# Changing a minibinder against a Prevotella HAD family phosphatase

The target is a HAD family phosphatase from Prevotella sp.

Target sequence: MFQAALFDLDGVVLDTESQYTTFWAGVFERYYGDGETYAQKIKGQTLTQIYHAYFDGDQQRQQLITSQLVDFEHNMGFPYIPGFEAFVTSLRASSVRTAIVTSSASDKMANVYRAHPELIPYFDLILTAGDFPRSKPAPDCYLLAASRLGVAPADCVVFEDSINGLRSGRDSGASVVGLATTNPREVVAPLADVVIPDFTVVTSPQCLADQLAAAHRQQ

Starting binder sequence: MSDESEEYDEILKALRELSKELVRVYKELRSSGGGGYSEDTAAEFVALFQIIAEAREEVYERAAQ

The predicted pose of the binder on its target:
């Protein structure tokens, strides 16, 4: 039985990635056309990378898009990924330690907390962008979370949806559950021990532990 | 296990149970839609949960000494 569960936030705890895709599709449709294609291309890139690739030298347009992004993030929704609350509650009832490990800054987390004050006590630890020296895909964030919880990485399970996050989790030595939310199952499966569409298919922490043990025997 | 270790474990358990009850109360207030729920109510619960998290961290630090 694993002793800690380490969760990415966006696309794992919160169903937020589709909202960002819709926002960027609108931006790219305005300036490039074919907005959905470009929105898929920029998944996982930072704002700086997007600006260098597509809006280089156009500071006025960058400032306008940044203003629009700030407004979007202020008004966006933070629905839970289906089944998450029941799952995290079952983990805590089973004395499994829980953490969020997110690339989000503290400003975004304030909006998340305002929408979901109850999110805070679901977790023993919340690590944000400023807490670790190297970003995903480096394993630093998941190693730090394991250390702070007092759990060996091999006794942790990482829940991730992004290529960089899945690599970070695997390189930490944890078991990895991939969520087919931001990326399709075919992209997630090579980087994960188990793939789920959301938490509604996870009947119990022990059932998941059995699936992970079975996956490790086939490797 | 020392008496201090058992005392710290009991305090941590109490903080966890307090958080569970407060989550239940918050959700009741949010779902009722009555005059008790507002943006101020959400902010008050955020502050309360953050205070509890800070208290938990303090107990953990003392237990590690």
């Amino acid at each position: 039985m694993f002793q800690a569960a380490l969760f990415d936030l966006d696309g794992v705890v919160l169903d937020t990635e589709s909202q960002y895709t819709t926002f960027w599709a609108g931006v790219f449709e305005r300036y490039y056309g074919d907005g959905e294609t470009y929105a898929q291309k920029i998944k996982g890139q930072t704002l700086t990378q997007i600006y260098h690739a597509y809006f280089d030298g156009d500071q006025q347009r960058q400032q306008l898009i940044t203003s629009q992004l700030v407004d979007f993030e202020h008004n966006m929704g933070f629905p839970y990924i289906p089944g998450f609350e029941a799952f995290v509650t079952s983990l805590r009832a089973s004395s499994v330690r829980t953490a969020i490990v997110t690339s989000s800054a503290s400003d975004k987390m304030a909006n998340v907390y305002r929408a979901h004050p109850e999110l805070i006590p679901y977790f023993d630890l919340i690590l944000t962008a400023g807490d670790f020296p190297r970003s995903k895909p480096a394993p630093d964030c998941y190693l730090l979370a394991a250390s702070r919880l007092g759990v060996a990485p091999a006794d942790c399970v990482v829940f991730e949806d992004s290529i960089n996050g899945l690599r970070s989790g695997r390189d930490s030595g944890a078991s990895v559950v991939g969520l087919a939310t931001t990326n399709p199952r075919e992209v997630v499966a090579p980087l994960a021990d188990v793939v789920i569409p959301d938490f509604t298919v996870v009947t119990s922490p022990q059932c998941l532990a059995d699936q992970l043990a079975a996956a490790h025997r086939q490797q | 296990m020392s008496d201090e270790s058992e005392e710290y474990d009991e305090i941590l358990k109490a903080l966890r149970e307090l958080s569970k009850e407060l989550v239940r109360v918050y959700k009741e207030l949010r779902s009722s839609g009555g005059g008790g729920y507002s943006e101020d109510t959400a902010a008050e619960f955020v502050a309360l949960f953050q205070i509890i998290a800070e208290a938990r961290e303090e107990v953990y630090e003392r237990a590690a000494q």

Nothing here is measured in a lab: the structures and the effect of each change are computed predictions.

## 1. L48M

Problem: What does L48M, in the binder's second helix, do to the modelled interface?

Solution: It makes essentially no difference, so the starting design remains the parent sequence. Neither leucine nor methionine keeps in contact with the target, which probably explains the tolerance.

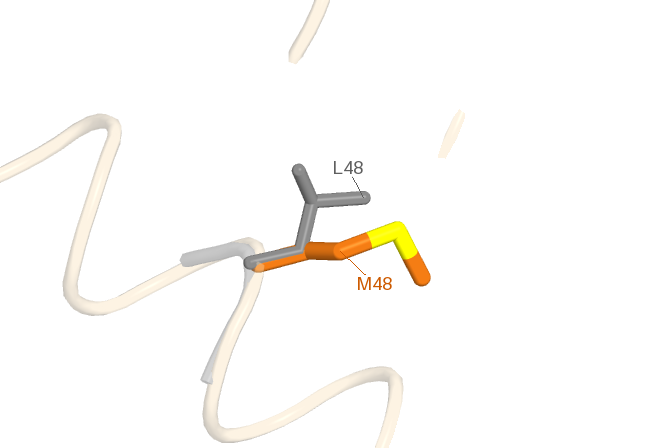
L48M, with the old side chain gray and the new one orange; target residues, blue in other close-ups, are too distant to appear. Only one of the repeated predictions is pictured each time, with dashes for its possible hydrogen bonds; the discussion ignores those that don't recur across predictions.

## 2. V46W, F49Y, R56N

Problem: How does a mutant with V46W, F49Y and R56N in helix 2 fare?

Solution: Predicted affinity falls sharply. In the parent sequence, V46 rests against target Y113 and P117, F49 covers target P117, I120 and P121, and R56 hydrogen-bonds to the target's D124 backbone. The mutant cannot be placed reliably, so crowding by tryptophan, a buried hydroxyl and a lost hydrogen bond are only candidate causes.

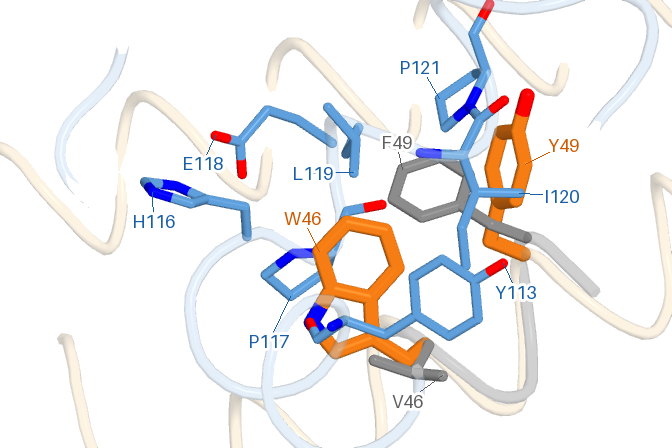
V46W and F49Y laid onto the parent's pose, near target Y113, P117, I120 and P121.

## 3. F49E, Y60V

Problem: What follows from pairing F49E with Y60V along helix 2?

Solution: The modelled interface deteriorates badly, leaving no trustworthy pose. Binder Y60 only grazes target R148, so the likelier cause is F49E, which would put a charge against the target's nonpolar P117, I120 and P121.

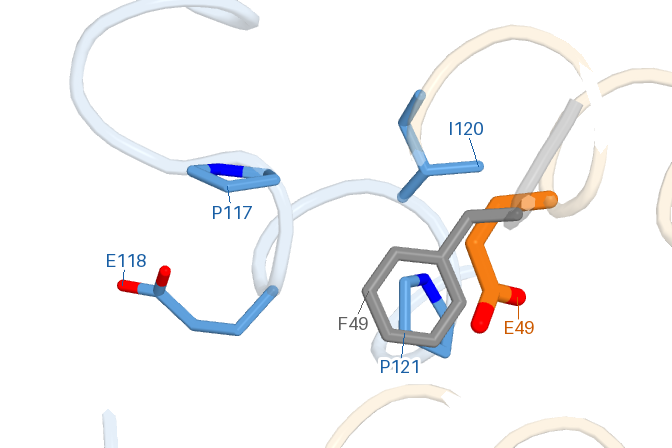
F49E beside target P117, E118, I120 and P121.

## 4. E39G, F45E

Problem: Does predicted affinity respond to E39G and F45E, early in helix 2?

Solution: It falls steeply, and the binder's placement becomes uncertain. In the parent sequence, E39 brushes target R114 and F45 lies against target P117. Glutamate may be a poor partner for that proline, and glycine may loosen the helix.

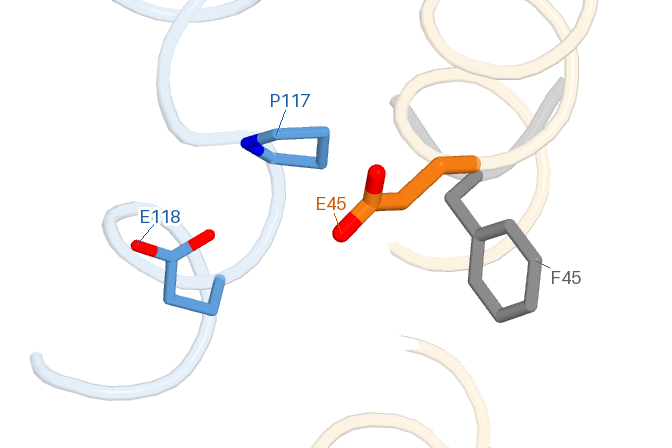
F45E laid onto the parent's pose, beside target P117 and E118.

## 5. A42F, Q50I, E57W

Problem: Helix 2 gains hydrophobic side chains through A42F, Q50I and E57W. What is the predicted effect?

Solution: It is strongly negative. The original residues make only glancing contacts: A42 with target R114 and P117, Q50 with target Y113 and I120, and E57 with target R148. The replacements may not fit, but without a dependable pose the contacts cannot explain the loss.

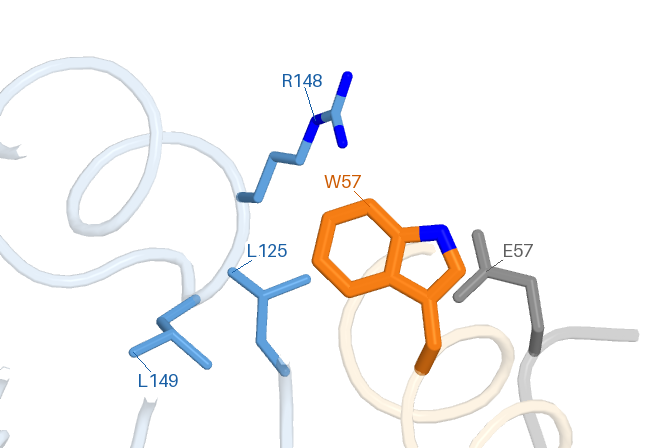
E57W near target L125, R148 and L149.

## 6. E7L, V23I

Problem: What happens when helix 1 takes E7L and V23I?

Solution: The modelled interface improves, and both changes enter the parent sequence. Binder position 7 has no lasting target contact either way. I23 keeps valine's packing against target E118 and P121 and also reaches Y122. That extra reach may help, although neither change is tested alone. Binder R16 now sits near target R92, another positive charge.

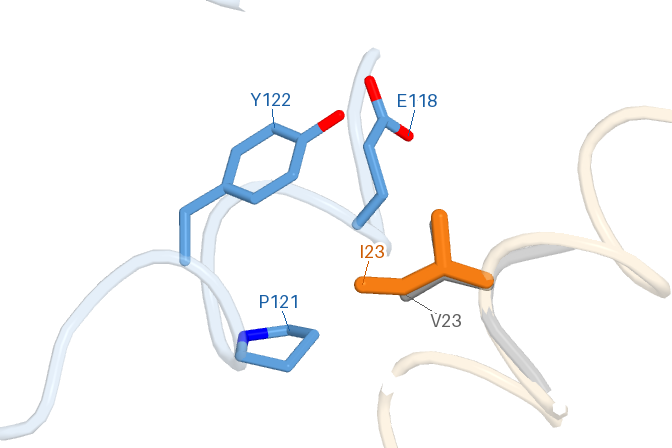
V23I with target E118, P121 and Y122.

## 7. Y26K

Problem: How does the single helix 1 change Y26K affect predicted affinity?

Solution: It falls a long way, and no convincing pose remains. Binder Y26 lies against target P117. Aromatic rings pack well on proline, and a flexible, charged lysine probably cannot replace that flat surface.

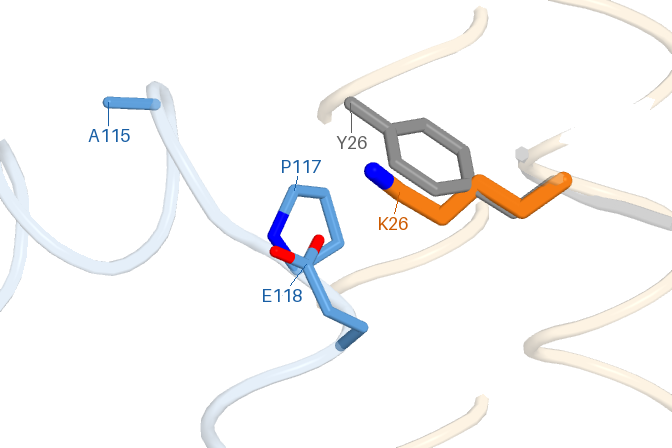
Y26K laid onto the parent's pose, near target A115, P117 and E118.

## 8. R16E, I23W

Problem: What comes of combining R16E and I23W in helix 1?

Solution: The predicted effect is heavily negative, with the binder's position unresolved. Glutamate should in principle relieve repulsion from target R92. Suspicion therefore falls on tryptophan, which may be too large for isoleucine's place against target E118, P121 and Y122, but the two effects cannot be separated.

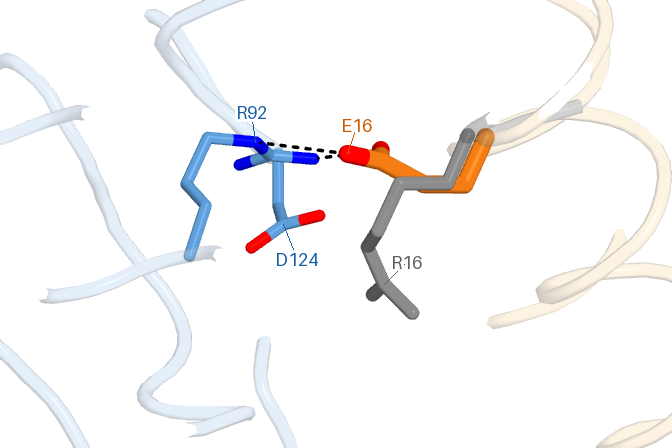
R16E near target R92 and D124.

## 9. F49H

Problem: F49H exchanges one ring for another in helix 2. How does the modelled interface respond?

Solution: It deteriorates severely, and the binder has no reliable placement. This mutant isolates binder position 49. Histidine is smaller and more polar than phenylalanine, which suggests that target P117, I120 and P121 need a fully hydrophobic partner.

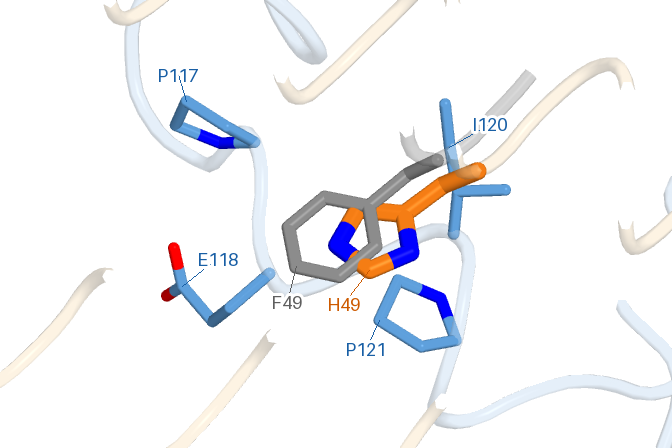
F49H beside target P117, E118, I120 and P121.

## 10. R16W

Problem: What does R16W do on its own in helix 1?

Solution: Predicted affinity rises, and the change is carried forward. Where arginine brings a like charge near target R92, tryptophan packs against R92 and Y122. Trading repulsion for packing plausibly explains the gain. Elsewhere, binder S19 meets target P121, while binder K27 loses its hydrogen bond to target Y122.

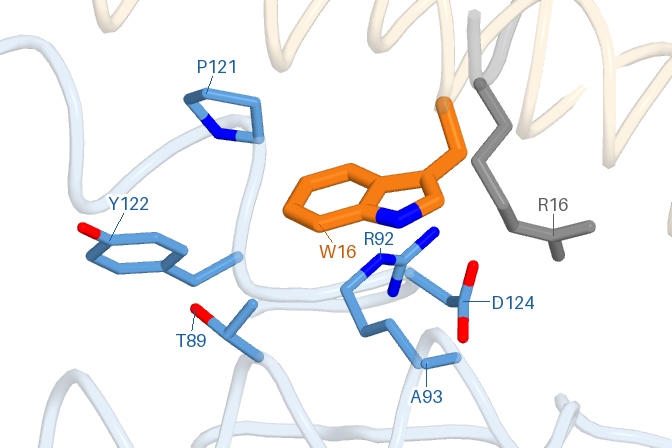
R16W among target residues including R92, P121, Y122 and D124.

## 11. A42E, V46L, R56F

Problem: How do A42E, V46L and R56F, all in helix 2, work out together?

Solution: The modelled interface deteriorates greatly, and no clear pose emerges. In the parent sequence, A42 skims target R114 and P117, and V46 contacts target Y113 and P117. Binder R56, although near target R92, hydrogen-bonds to the target's F123 backbone and forms a salt bridge with D124. Phenylalanine can do neither, though the other changes may share the blame.

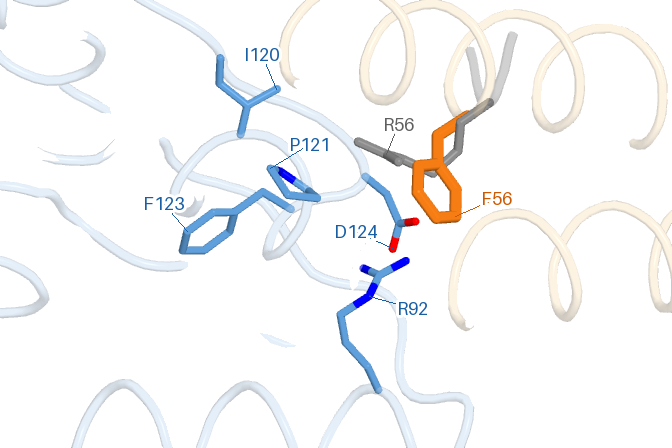
R56F laid onto the parent's pose, near target R92, F123 and D124.

## 12. D3E

Problem: What is the predicted effect of D3E, at the start of helix 1?

Solution: It is about neutral, and the parent sequence stays. The charge is preserved, and neither side chain steadily engages the target.

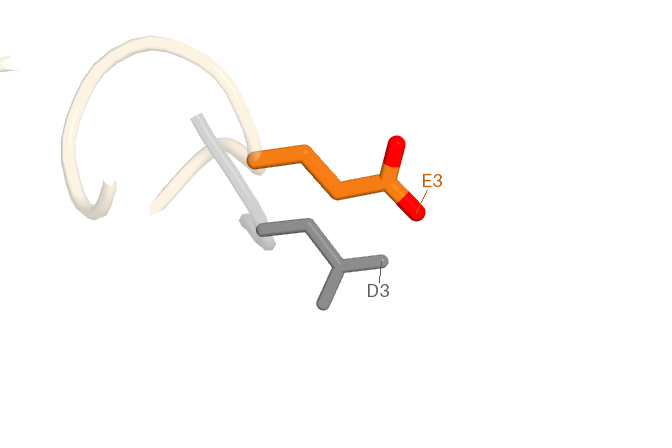
D3E, with no target residue near enough to draw.

## 13. V46K, F49N, E57M

Problem: Where do the helix 2 changes V46K, F49N and E57M take predicted affinity?

Solution: It falls drastically, and the mutant's pose is uncertain. In the parent sequence, V46 and F49 cover target Y113, P117, E118, I120 and P121, while E57 forms a salt bridge with target R148. Polar replacements probably suit that largely nonpolar patch poorly, and methionine cannot keep the bridge.

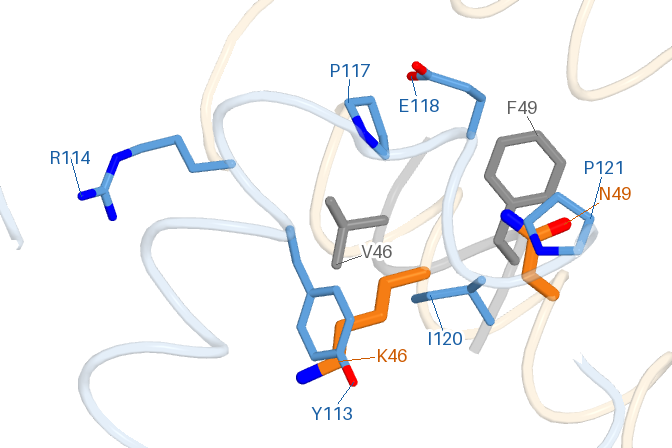
F49N and V46K near target Y113, R114, P117, I120 and P121.

## 14. I23V, A43N, A53N

Problem: What results from I23V in helix 1 with A43N and A53N in helix 2?

Solution: The predicted effect is positive, and this mutant becomes the parent sequence. The alanines at 43 and 53 scarcely reach target R114 and I120, respectively. Now N43 hydrogen-bonds to target R114, and N53 packs against target I126 and bonds to its backbone. The restored V23 contacts target P117, E118 and P121, giving up Y122.

The pose also shifts. Binder W16 leaves target R92 and Y122 to pack against P121 and bond to its backbone, and binder K20 replaces S19 against that proline. The new hydrogen bonds may drive the gain, but no single change can be credited.

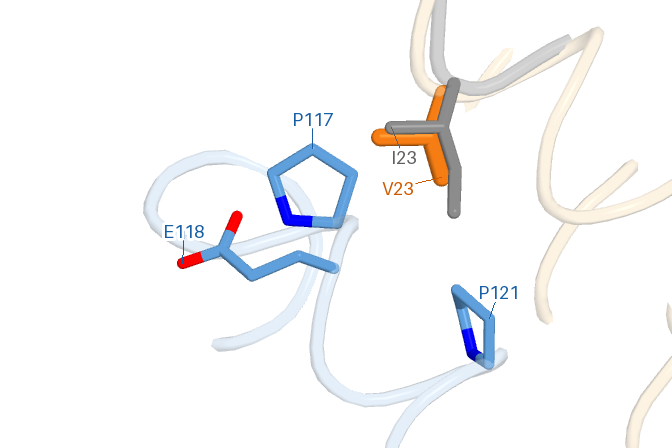
I23V with the old binder laid onto the new pose, beside target P117, E118 and P121.

## 15. E57I

Problem: Does E57I, late in helix 2, alter predicted affinity?

Solution: It holds roughly level, so the parent sequence keeps E57. Both side chains lie against target L125 and L127. Isoleucine loses the salt bridge to target R148 but also removes a like charge near target D131. Binder R56 gains packing with target L125, and binder Y60 a hydrogen bond to target D124. These effects may cancel.

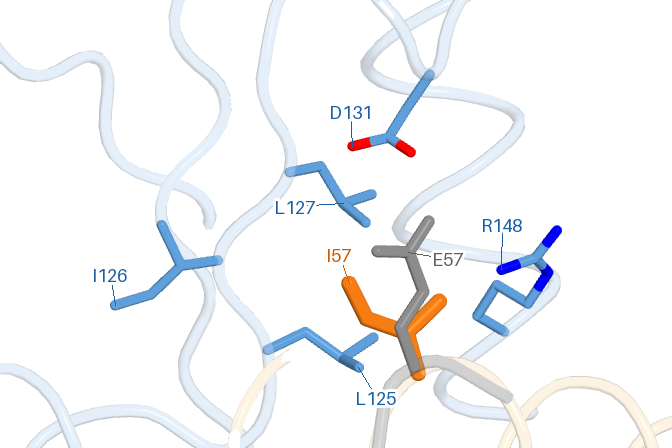
E57I with target L125, L127, D131 and R148.

## 16. Q50A, N53Q, Y60F

Problem: How does the modelled interface fare with Q50A, N53Q and Y60F in helix 2?

Solution: It deteriorates, and the changes are dropped. Binder Q50 bonds to the target's S106 backbone and rests on Y113, whereas alanine merely brushes Y113. Q53 preserves asparagine's contacts with target I126. F60 keeps target D124, L125 and L149 but exchanges R148 for R97. Binder R56 also loses its bond to the target's D124 backbone, and binder E57 its contact with target L127. Lost hydrogen bonds are a plausible cause, though no change is isolated.

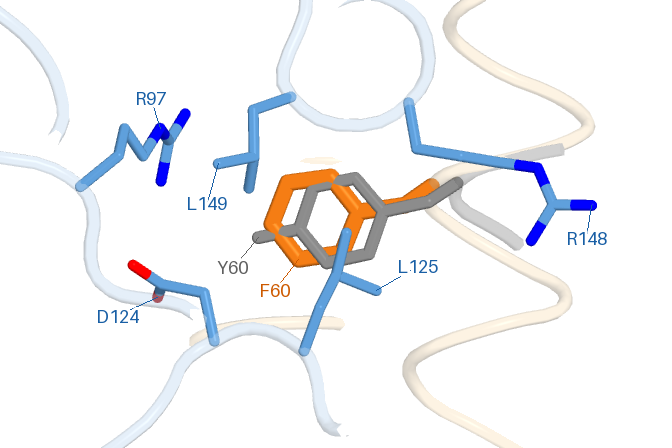
Y60F with target R97, D124, L125, R148 and L149.

## The resulting design

The best design is mutant 14, which differs from the start by E7L, R16W, A43N and A53N. Its modelled interface is greatly improved and confidently predicted.

Final binder sequence: MSDESELYDEILKALWELSKELVRVYKELRSSGGGGYSEDTANEFVALFQIINEAREEVYERAAQ

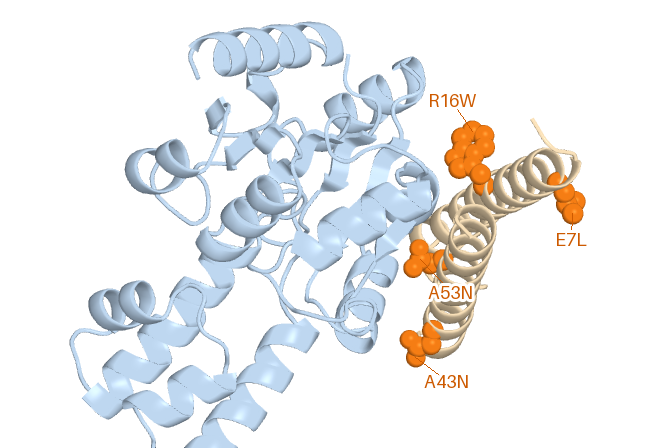
The final complex, with the target pale blue, the binder pale orange and side chains that differ from the start as orange spheres.

## What this target wants from a binder

The predictions favor hydrophobic cover for target Y113, P117, I120 and P121. The binder supplies it with F49, Y26, W16, V46 and valine or isoleucine at 23; single changes support the first three most directly.

Around that core, they favor hydrogen-bonding side chains: binder N43 for target R114, and binder R30, Q50, N53 and R56 for the target's backbone. Binder K27 pairs with target E118, binder E57 and E61 pair with target R148, and binder Y60 covers target L125 and L149. Isoleucine does about as well at 57.

The predictions argue against polar or charged replacements at binder positions 49 and 26. Less certainly, because these changes come in combinations, they also argue against a charge at 45, tryptophan at 23, larger residues at 42 or 46, and removing Q50 or R56.